# A helical minibinder against an Fe-S metabolism associated domain

A tyrosine, the only one in the target, stands out at a binding site built mostly from helices and short loops. The target is an Fe-S metabolism associated domain protein from Microbacteriaceae, and the binder was a helical miniprotein of 77 residues. Every structure and outcome here reflects how a prediction model saw the interface, and none was measured in a laboratory.

Target sequence: MEECQSPVFMFVEVVDGDVHVHAQAPAEAPTSRGFASILAQGLEGLPAEEVLAVPDDYPSTIGLDAAVSPLRMRGMTAMLGRVKRQVRERLAG

Starting binder: QSLAEVKKKILEFFGKNSKGSAKKLDKAIKALEDIIKDEPSKKEKKKLKELKELFKELKEEAKEEEKKEEEEKKKKN

Predicted starting complex, target first:
Amino acid sequence: MEECQSPVFMFVEVVDGDVHVHAQAPAEAPTSRGFASILAQGLEGLPAEEVLAVPDDYPSTIGLDAAVSPLRMRGMTAMLGRVKRQVRERLAG
Amino acid sequence: QSLAEVKKKILEFFGKNSKGSAKKLDKAIKALEDIIKDEPSKKEKKKLKELKELFKELKEEAKEEEKKEEEEKKKKN
């Protein structure tokens, strides 16, 4: 039941308008670690405006929704939302 | 959702800024390998492997684009 609360730590920086994503997950959560890595690599170094333009349903657009459970897909969508929220907070600053 | 649309979305996300796109795709491929390794369903593993192969194809396209841009810079001088 603890899988609903992903143990992934995500920390977002905006440096000179560019987004840097740091993600950490324990070894016992390799699926969450893999998803976090996909998001971090895709978003790394992008201008903040481009990160905010990423669709909230992006993980489903790359075909992951056909391969994983709805619970895991909601987790990945939530991770993207957390990144975008941190970016907005940094910009509003 | 068609395969062509999936390819466009992936390319837009990773290849929008051609600098480092091949490196970003390579790291995404490794992340997919981690997901595949721990996925218990053979059906889902197959779909994830197909997605990984798509990422590999797009990585090679990004490498060729980066090479083309590098050669154009040399000709500009």

Each mutant carried one replacement and was compared with the best design so far.

## Around the target's Ile38, Gln41 and Gly42

The first mutant, K24R in the binder's helix 2, came out ahead in the prediction. Lys24 had donated a hydrogen bond to the backbone of the target's Glu44. Arg24 kept that bond and also reached the backbone of Gln41. Carbonyls near the end of a helix often lack partners, and arginine's broad guanidinium group can bridge them, which probably explains the gain. K24R was carried forward.

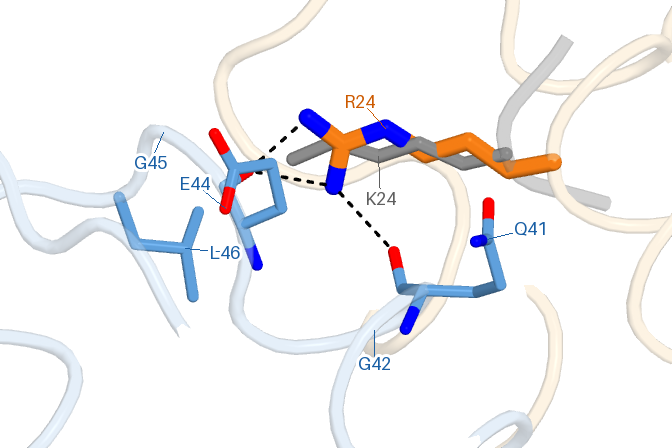
K24R beside the target's Gln41, Gly42 and Glu44, with the old side chain in gray, the new one in orange and target residues in blue. Only one of the repeated predictions is pictured each time, with dashes for its possible hydrogen bonds; the text follows the consensus of the predictions, so the two can differ.

With A31L, also in helix 2, the binder was predicted to bind worse. Ala31 had rested against the target's Gly34 and Ile38, and the leucine mutant could not be placed with confidence. A methyl group facing a glycine lets helices approach closely, so leucine may have propped them apart.

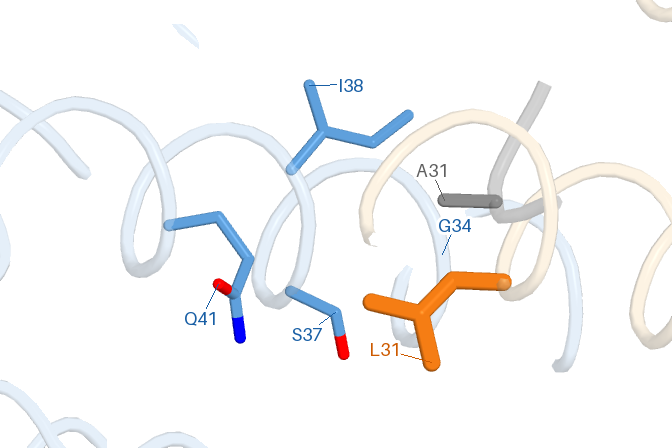
A31L with the target's Gly34, Ser37, Ile38 and Gln41.

F14I, in helix 1, fell far behind in the prediction. The binder's Phe14 had lain over the target's Gln41 and Gly42, whereas isoleucine left the binding mode uncertain. Glycine exposes a flat patch of backbone that a ring can cover, and a shorter, branched side chain probably could not.

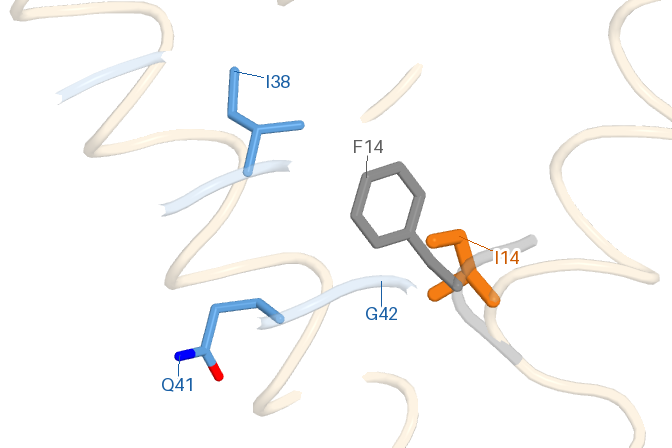
F14I near the target's Ile38, Gln41 and Gly42.

By the model, F14T was also much less likely to bind. No reliable complex emerged to show what became of the contacts with the target's Gln41 and Gly42. Threonine branches close to the backbone like isoleucine, and is smaller and more polar, so it presumably covered the patch poorly too.

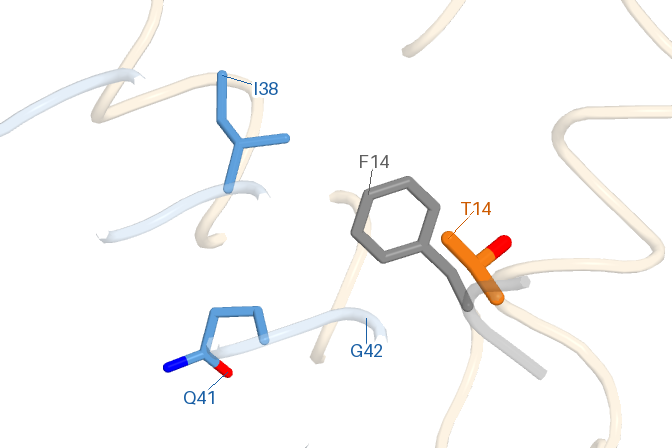
F14T with the target's Ile38, Gln41 and Gly42.

The mutant R24F was predicted to bind far worse, and its position on the target was uncertain. Phenylalanine has no side-chain donor with which to replace arginine's hydrogen bonds to the backbone of the target's Gln41 and Glu44, a likely reason for the drop.

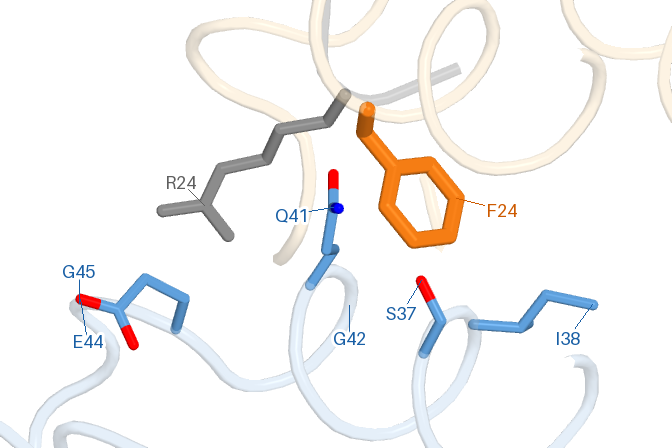
R24F among the target's Ile38, Gln41, Gly42 and Glu44.

## Along the three binder helices

L51R, in helix 3, came out about level in the prediction. Leu51 had touched the target's Leu64, while Arg51 leaned on Gly63 and hydrogen-bonded to its backbone. Elsewhere, the binder's Phe13 gained contact with the target's Ile62, but its Val6 lost Ile62 and its Leu48 lost Val68. Gains and losses seem to have cancelled, and leucine stayed.

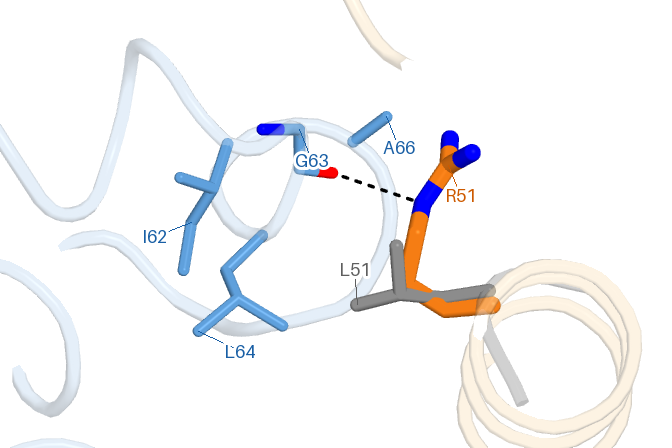
L51R beside the target's Ile62, Gly63, Leu64 and Ala66.

Back in helix 2, R24Y left the binder far less likely to bind, by the model. The mutant had no dependable placement. Tyrosine does carry a donor, but a hydroxyl on a rigid ring probably could not reproduce arginine's bridge between the backbone of the target's Gln41 and Glu44.

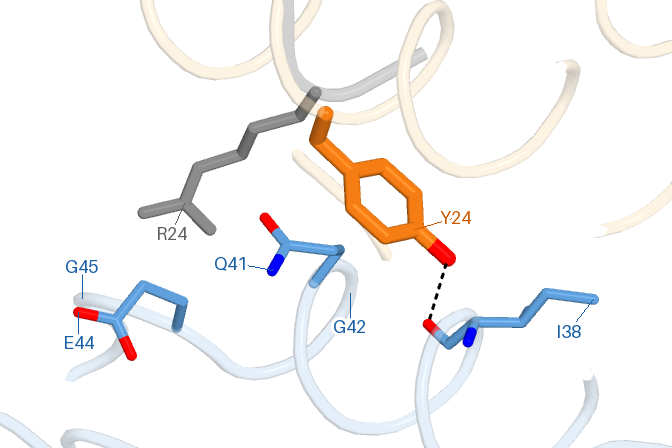
R24Y near the target's Gln41, Gly42, Glu44 and Gly45.

K47F, in helix 3, came out behind in the prediction. The binder's Lys47 had lain along the target's Ala66 and Ala67, and with phenylalanine the model could not settle on a complex. Lysine can lay its methylene groups on a shallow surface while keeping its charge in water, and a stiff ring may have fitted less easily.

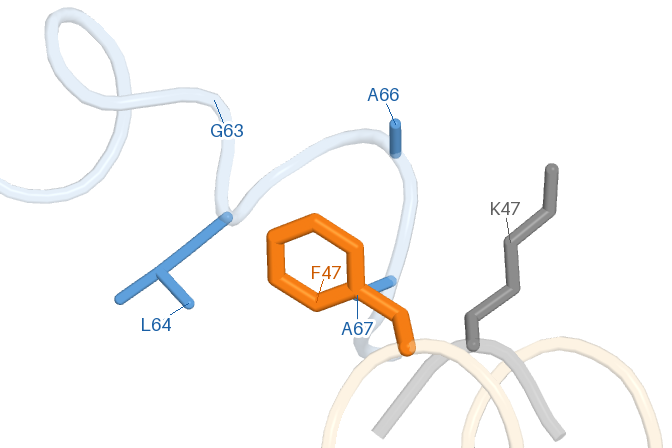
K47F with the target's Leu64, Ala66 and Ala67.

For F14W, in helix 1, the prediction was worse binding. It too lacked a trustworthy placement, though it fell less far than the isoleucine and threonine mutants. The surface at the target's Gln41 and Gly42 thus appeared to prefer a flat ring, with tryptophan perhaps too large for the space.

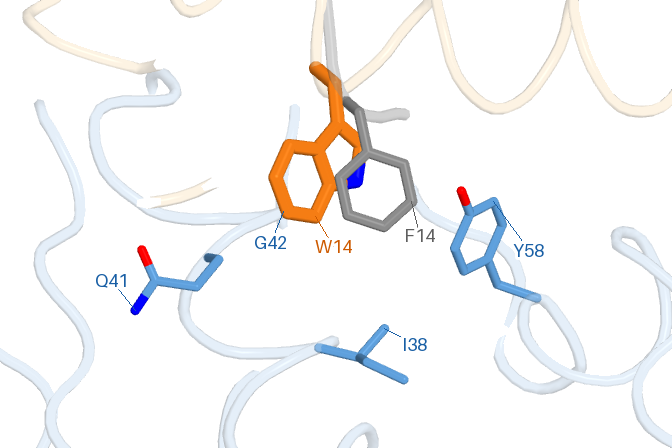
F14W among the target's Ile38, Gln41, Gly42 and Tyr58.

## The loop after helix 1 and the start of helix 3

The loop replacement N17R was predicted to bind better. Both asparagine and arginine only grazed the target's Leu46, so the local contacts did not explain the gain. Farther away, the binder's Asp34 formed a salt bridge with the target's Arg33 and its Leu51 met Gly63, while its Lys47 lost Ala66. N17R joined K24R in the best design so far.

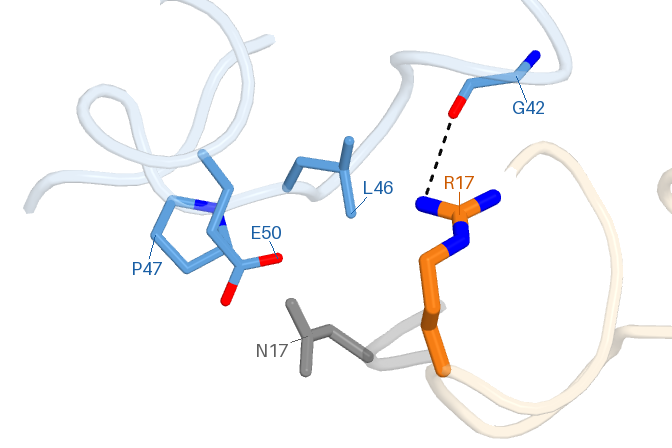
N17R near the target's Leu46, Pro47 and Glu50.

E44Y, a replacement of the binder's own Glu44 in helix 3, came out far ahead in the prediction. The glutamate had touched the target's Ala67 and Val68, and tyrosine kept those contacts while extending to Ser69. This stretch is uncharged, so a broad ring probably covered it better than a carboxylate, which is costly to remove from water. The best design so far became N17R/K24R/E44Y.

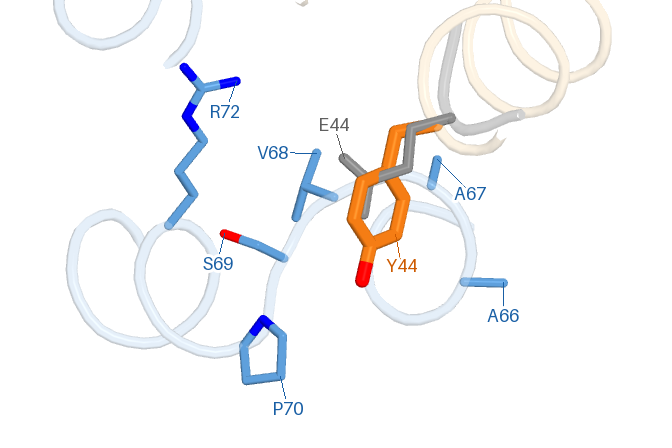
The binder's E44Y beside the target's Ala67, Val68, Ser69 and Pro70.

## Binder positions 24 and 51

R24K, which restored the starting residue in this new background, was predicted to bind much worse. Lysine held the backbone of the target's Glu44 but let go of Gln41. The binder's Lys9 also lost its packing against the target's Tyr58, and Glu12 its hydrogen bond to that residue. Since the charge was unchanged, arginine's advantage probably lay in its reach and arrangement of donors.

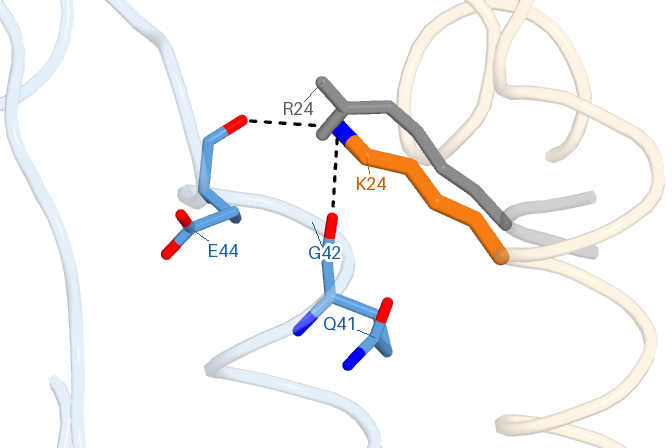
R24K with the target's Gln41, Gly42 and Glu44.

The model made L51Y far less likely to bind. Leu51 had by then been touching the target's Gly63 and Leu64, and tyrosine kept only Leu64. In helix 1, Lys9 and Glu12 lost interactions with the target's Tyr58, and Phe13 lost Ile62. Flexible arginine had been tolerated here in an earlier background, so the rigid ring may have shifted the binder on the target.

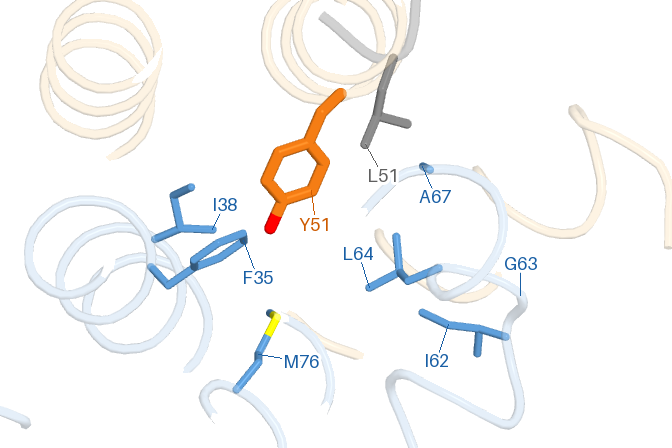
L51Y among the target's Phe35, Ile62, Gly63, Leu64 and Ala67.

R24H finished behind in the prediction. Histidine hydrogen-bonded to both backbone and side chain of the target's Gln41, but merely rested against the target's Glu44. The binder also lost the hydrogen bonds from its Glu12 to Tyr58 and from its Asp38 to Thr31. Lysine had bonded to Glu44 and histidine to Gln41, which suggested that arginine was favored because it spanned both.

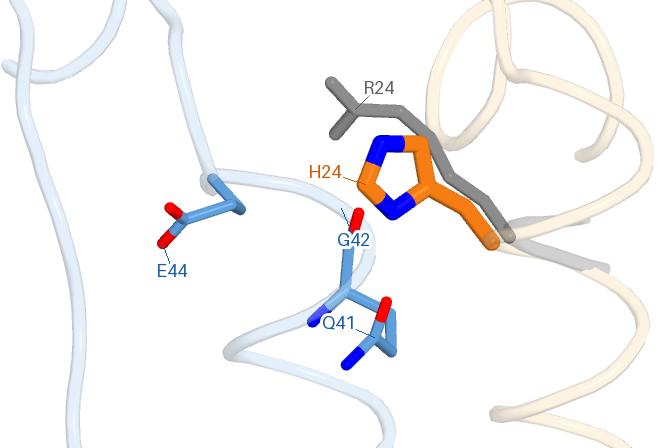
R24H beside the target's Gln41, Gly42 and Glu44.

## Facing the target's Tyr58 and Ile38

With K9Q in helix 1, predicted binding became worse. Lys9 had lain against the target's Tyr58 and Thr61, with a backbone hydrogen bond to Tyr58. Glutamine retained only the Thr61 contact, while the binder's Glu12 lost its bond to Tyr58 and its Phe13 lost the target's Leu43. Lysine's long chain may have steadied the tyrosine and the contacts around it.

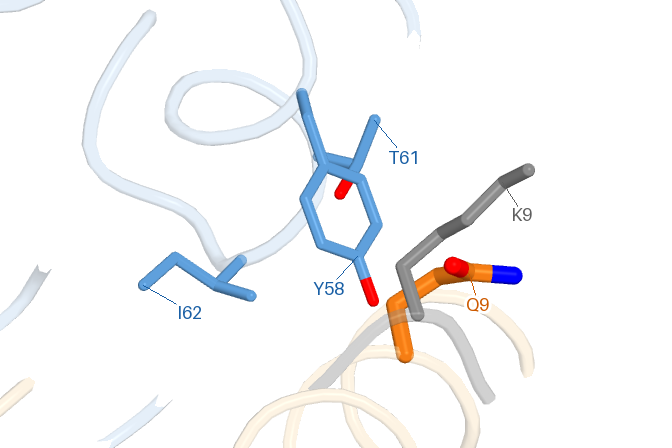
K9Q with the target's Tyr58, Thr61 and Ile62.

K9G likewise came out behind in the prediction. Glycine only brushed the target's Thr61 and Ile62. The same Glu12 and Phe13 contacts disappeared, as did that between the binder's Val6 and the target's Ile62. Glycine can destabilize a helix, but the loss shared with glutamine pointed to the missing contact with Tyr58.

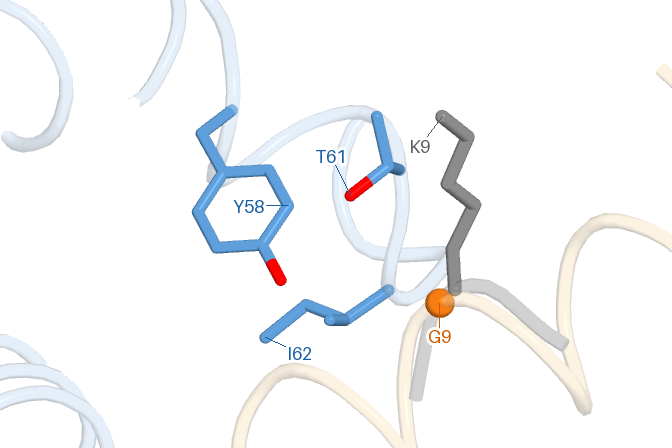
K9G near the target's Tyr58, Thr61 and Ile62.

A28I, in helix 2, was predicted to bind far worse. Ala28 had made only glancing contact with the target's Ile38 and Gln41, and the isoleucine mutant could not be positioned reliably. Light contact need not mean spare room, and the branched side chain probably crowded these closely set helices.

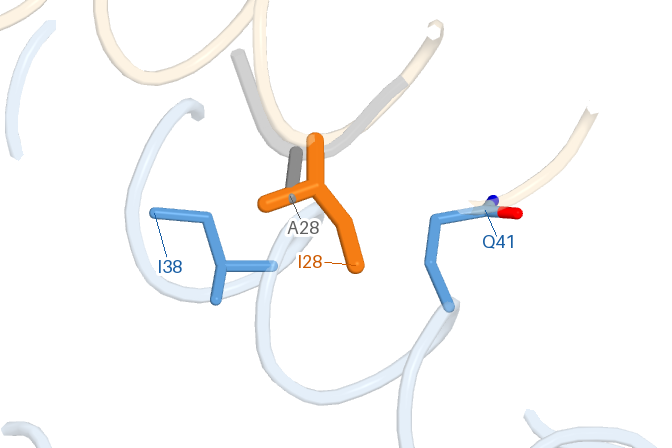
A28I facing the target's Ile38 and Gln41.

## The whole interface

The best design overall was N17R/K24R/E44Y, which came out far ahead of the start and had a confidently predicted interface.

Final binder: QSLAEVKKKILEFFGKRSKGSAKRLDKAIKALEDIIKDEPSKKYKKKLKELKELFKELKEEAKEEEKKEEEEKKKKN

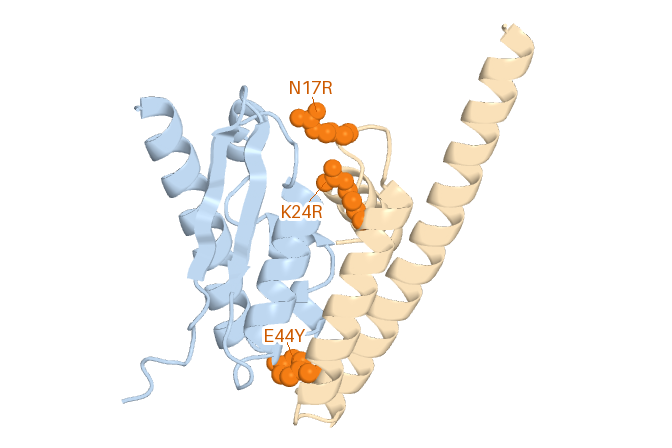
The final complex, with the target in pale blue, the binder in pale orange and the side chains that differ from the start as orange spheres.

In this model the binder's Arg17 did more than when it was introduced. It formed a salt bridge with the target's Asp18, hydrogen-bonded to the backbone of Gly45, and lay along Leu46 and Pro47.

The predictions favored a nonpolar center, with the binder's Val6, Ile10 and Phe13 on the target's Ile62, and its Phe13, Leu32 and Ile35 along the helix bearing Phe35 and Ile38. These binder residues were never replaced, so their role was inferred from contacts alone. Among the tested positions, the predictions favored phenylalanine at binder position 14 over the target's Gly42, and alanine at 28 and 31, where the helices ran close.

Around that center, they favored arginine at 24 to bridge the backbone of the target's Gln41 and Glu44, arginine at 17 in the loop, and lysine at 9 against Tyr58. On helix 3, they favored tyrosine at 44 across the target's Ala67 to Ser69, lysine at 47, and leucine at 51, with arginine a comparable option there. They disfavored larger side chains at 28 and 31, shorter ones at 9, branched or oversized ones at 14, lysine at 24, and the rings tried at 24, 47 and 51.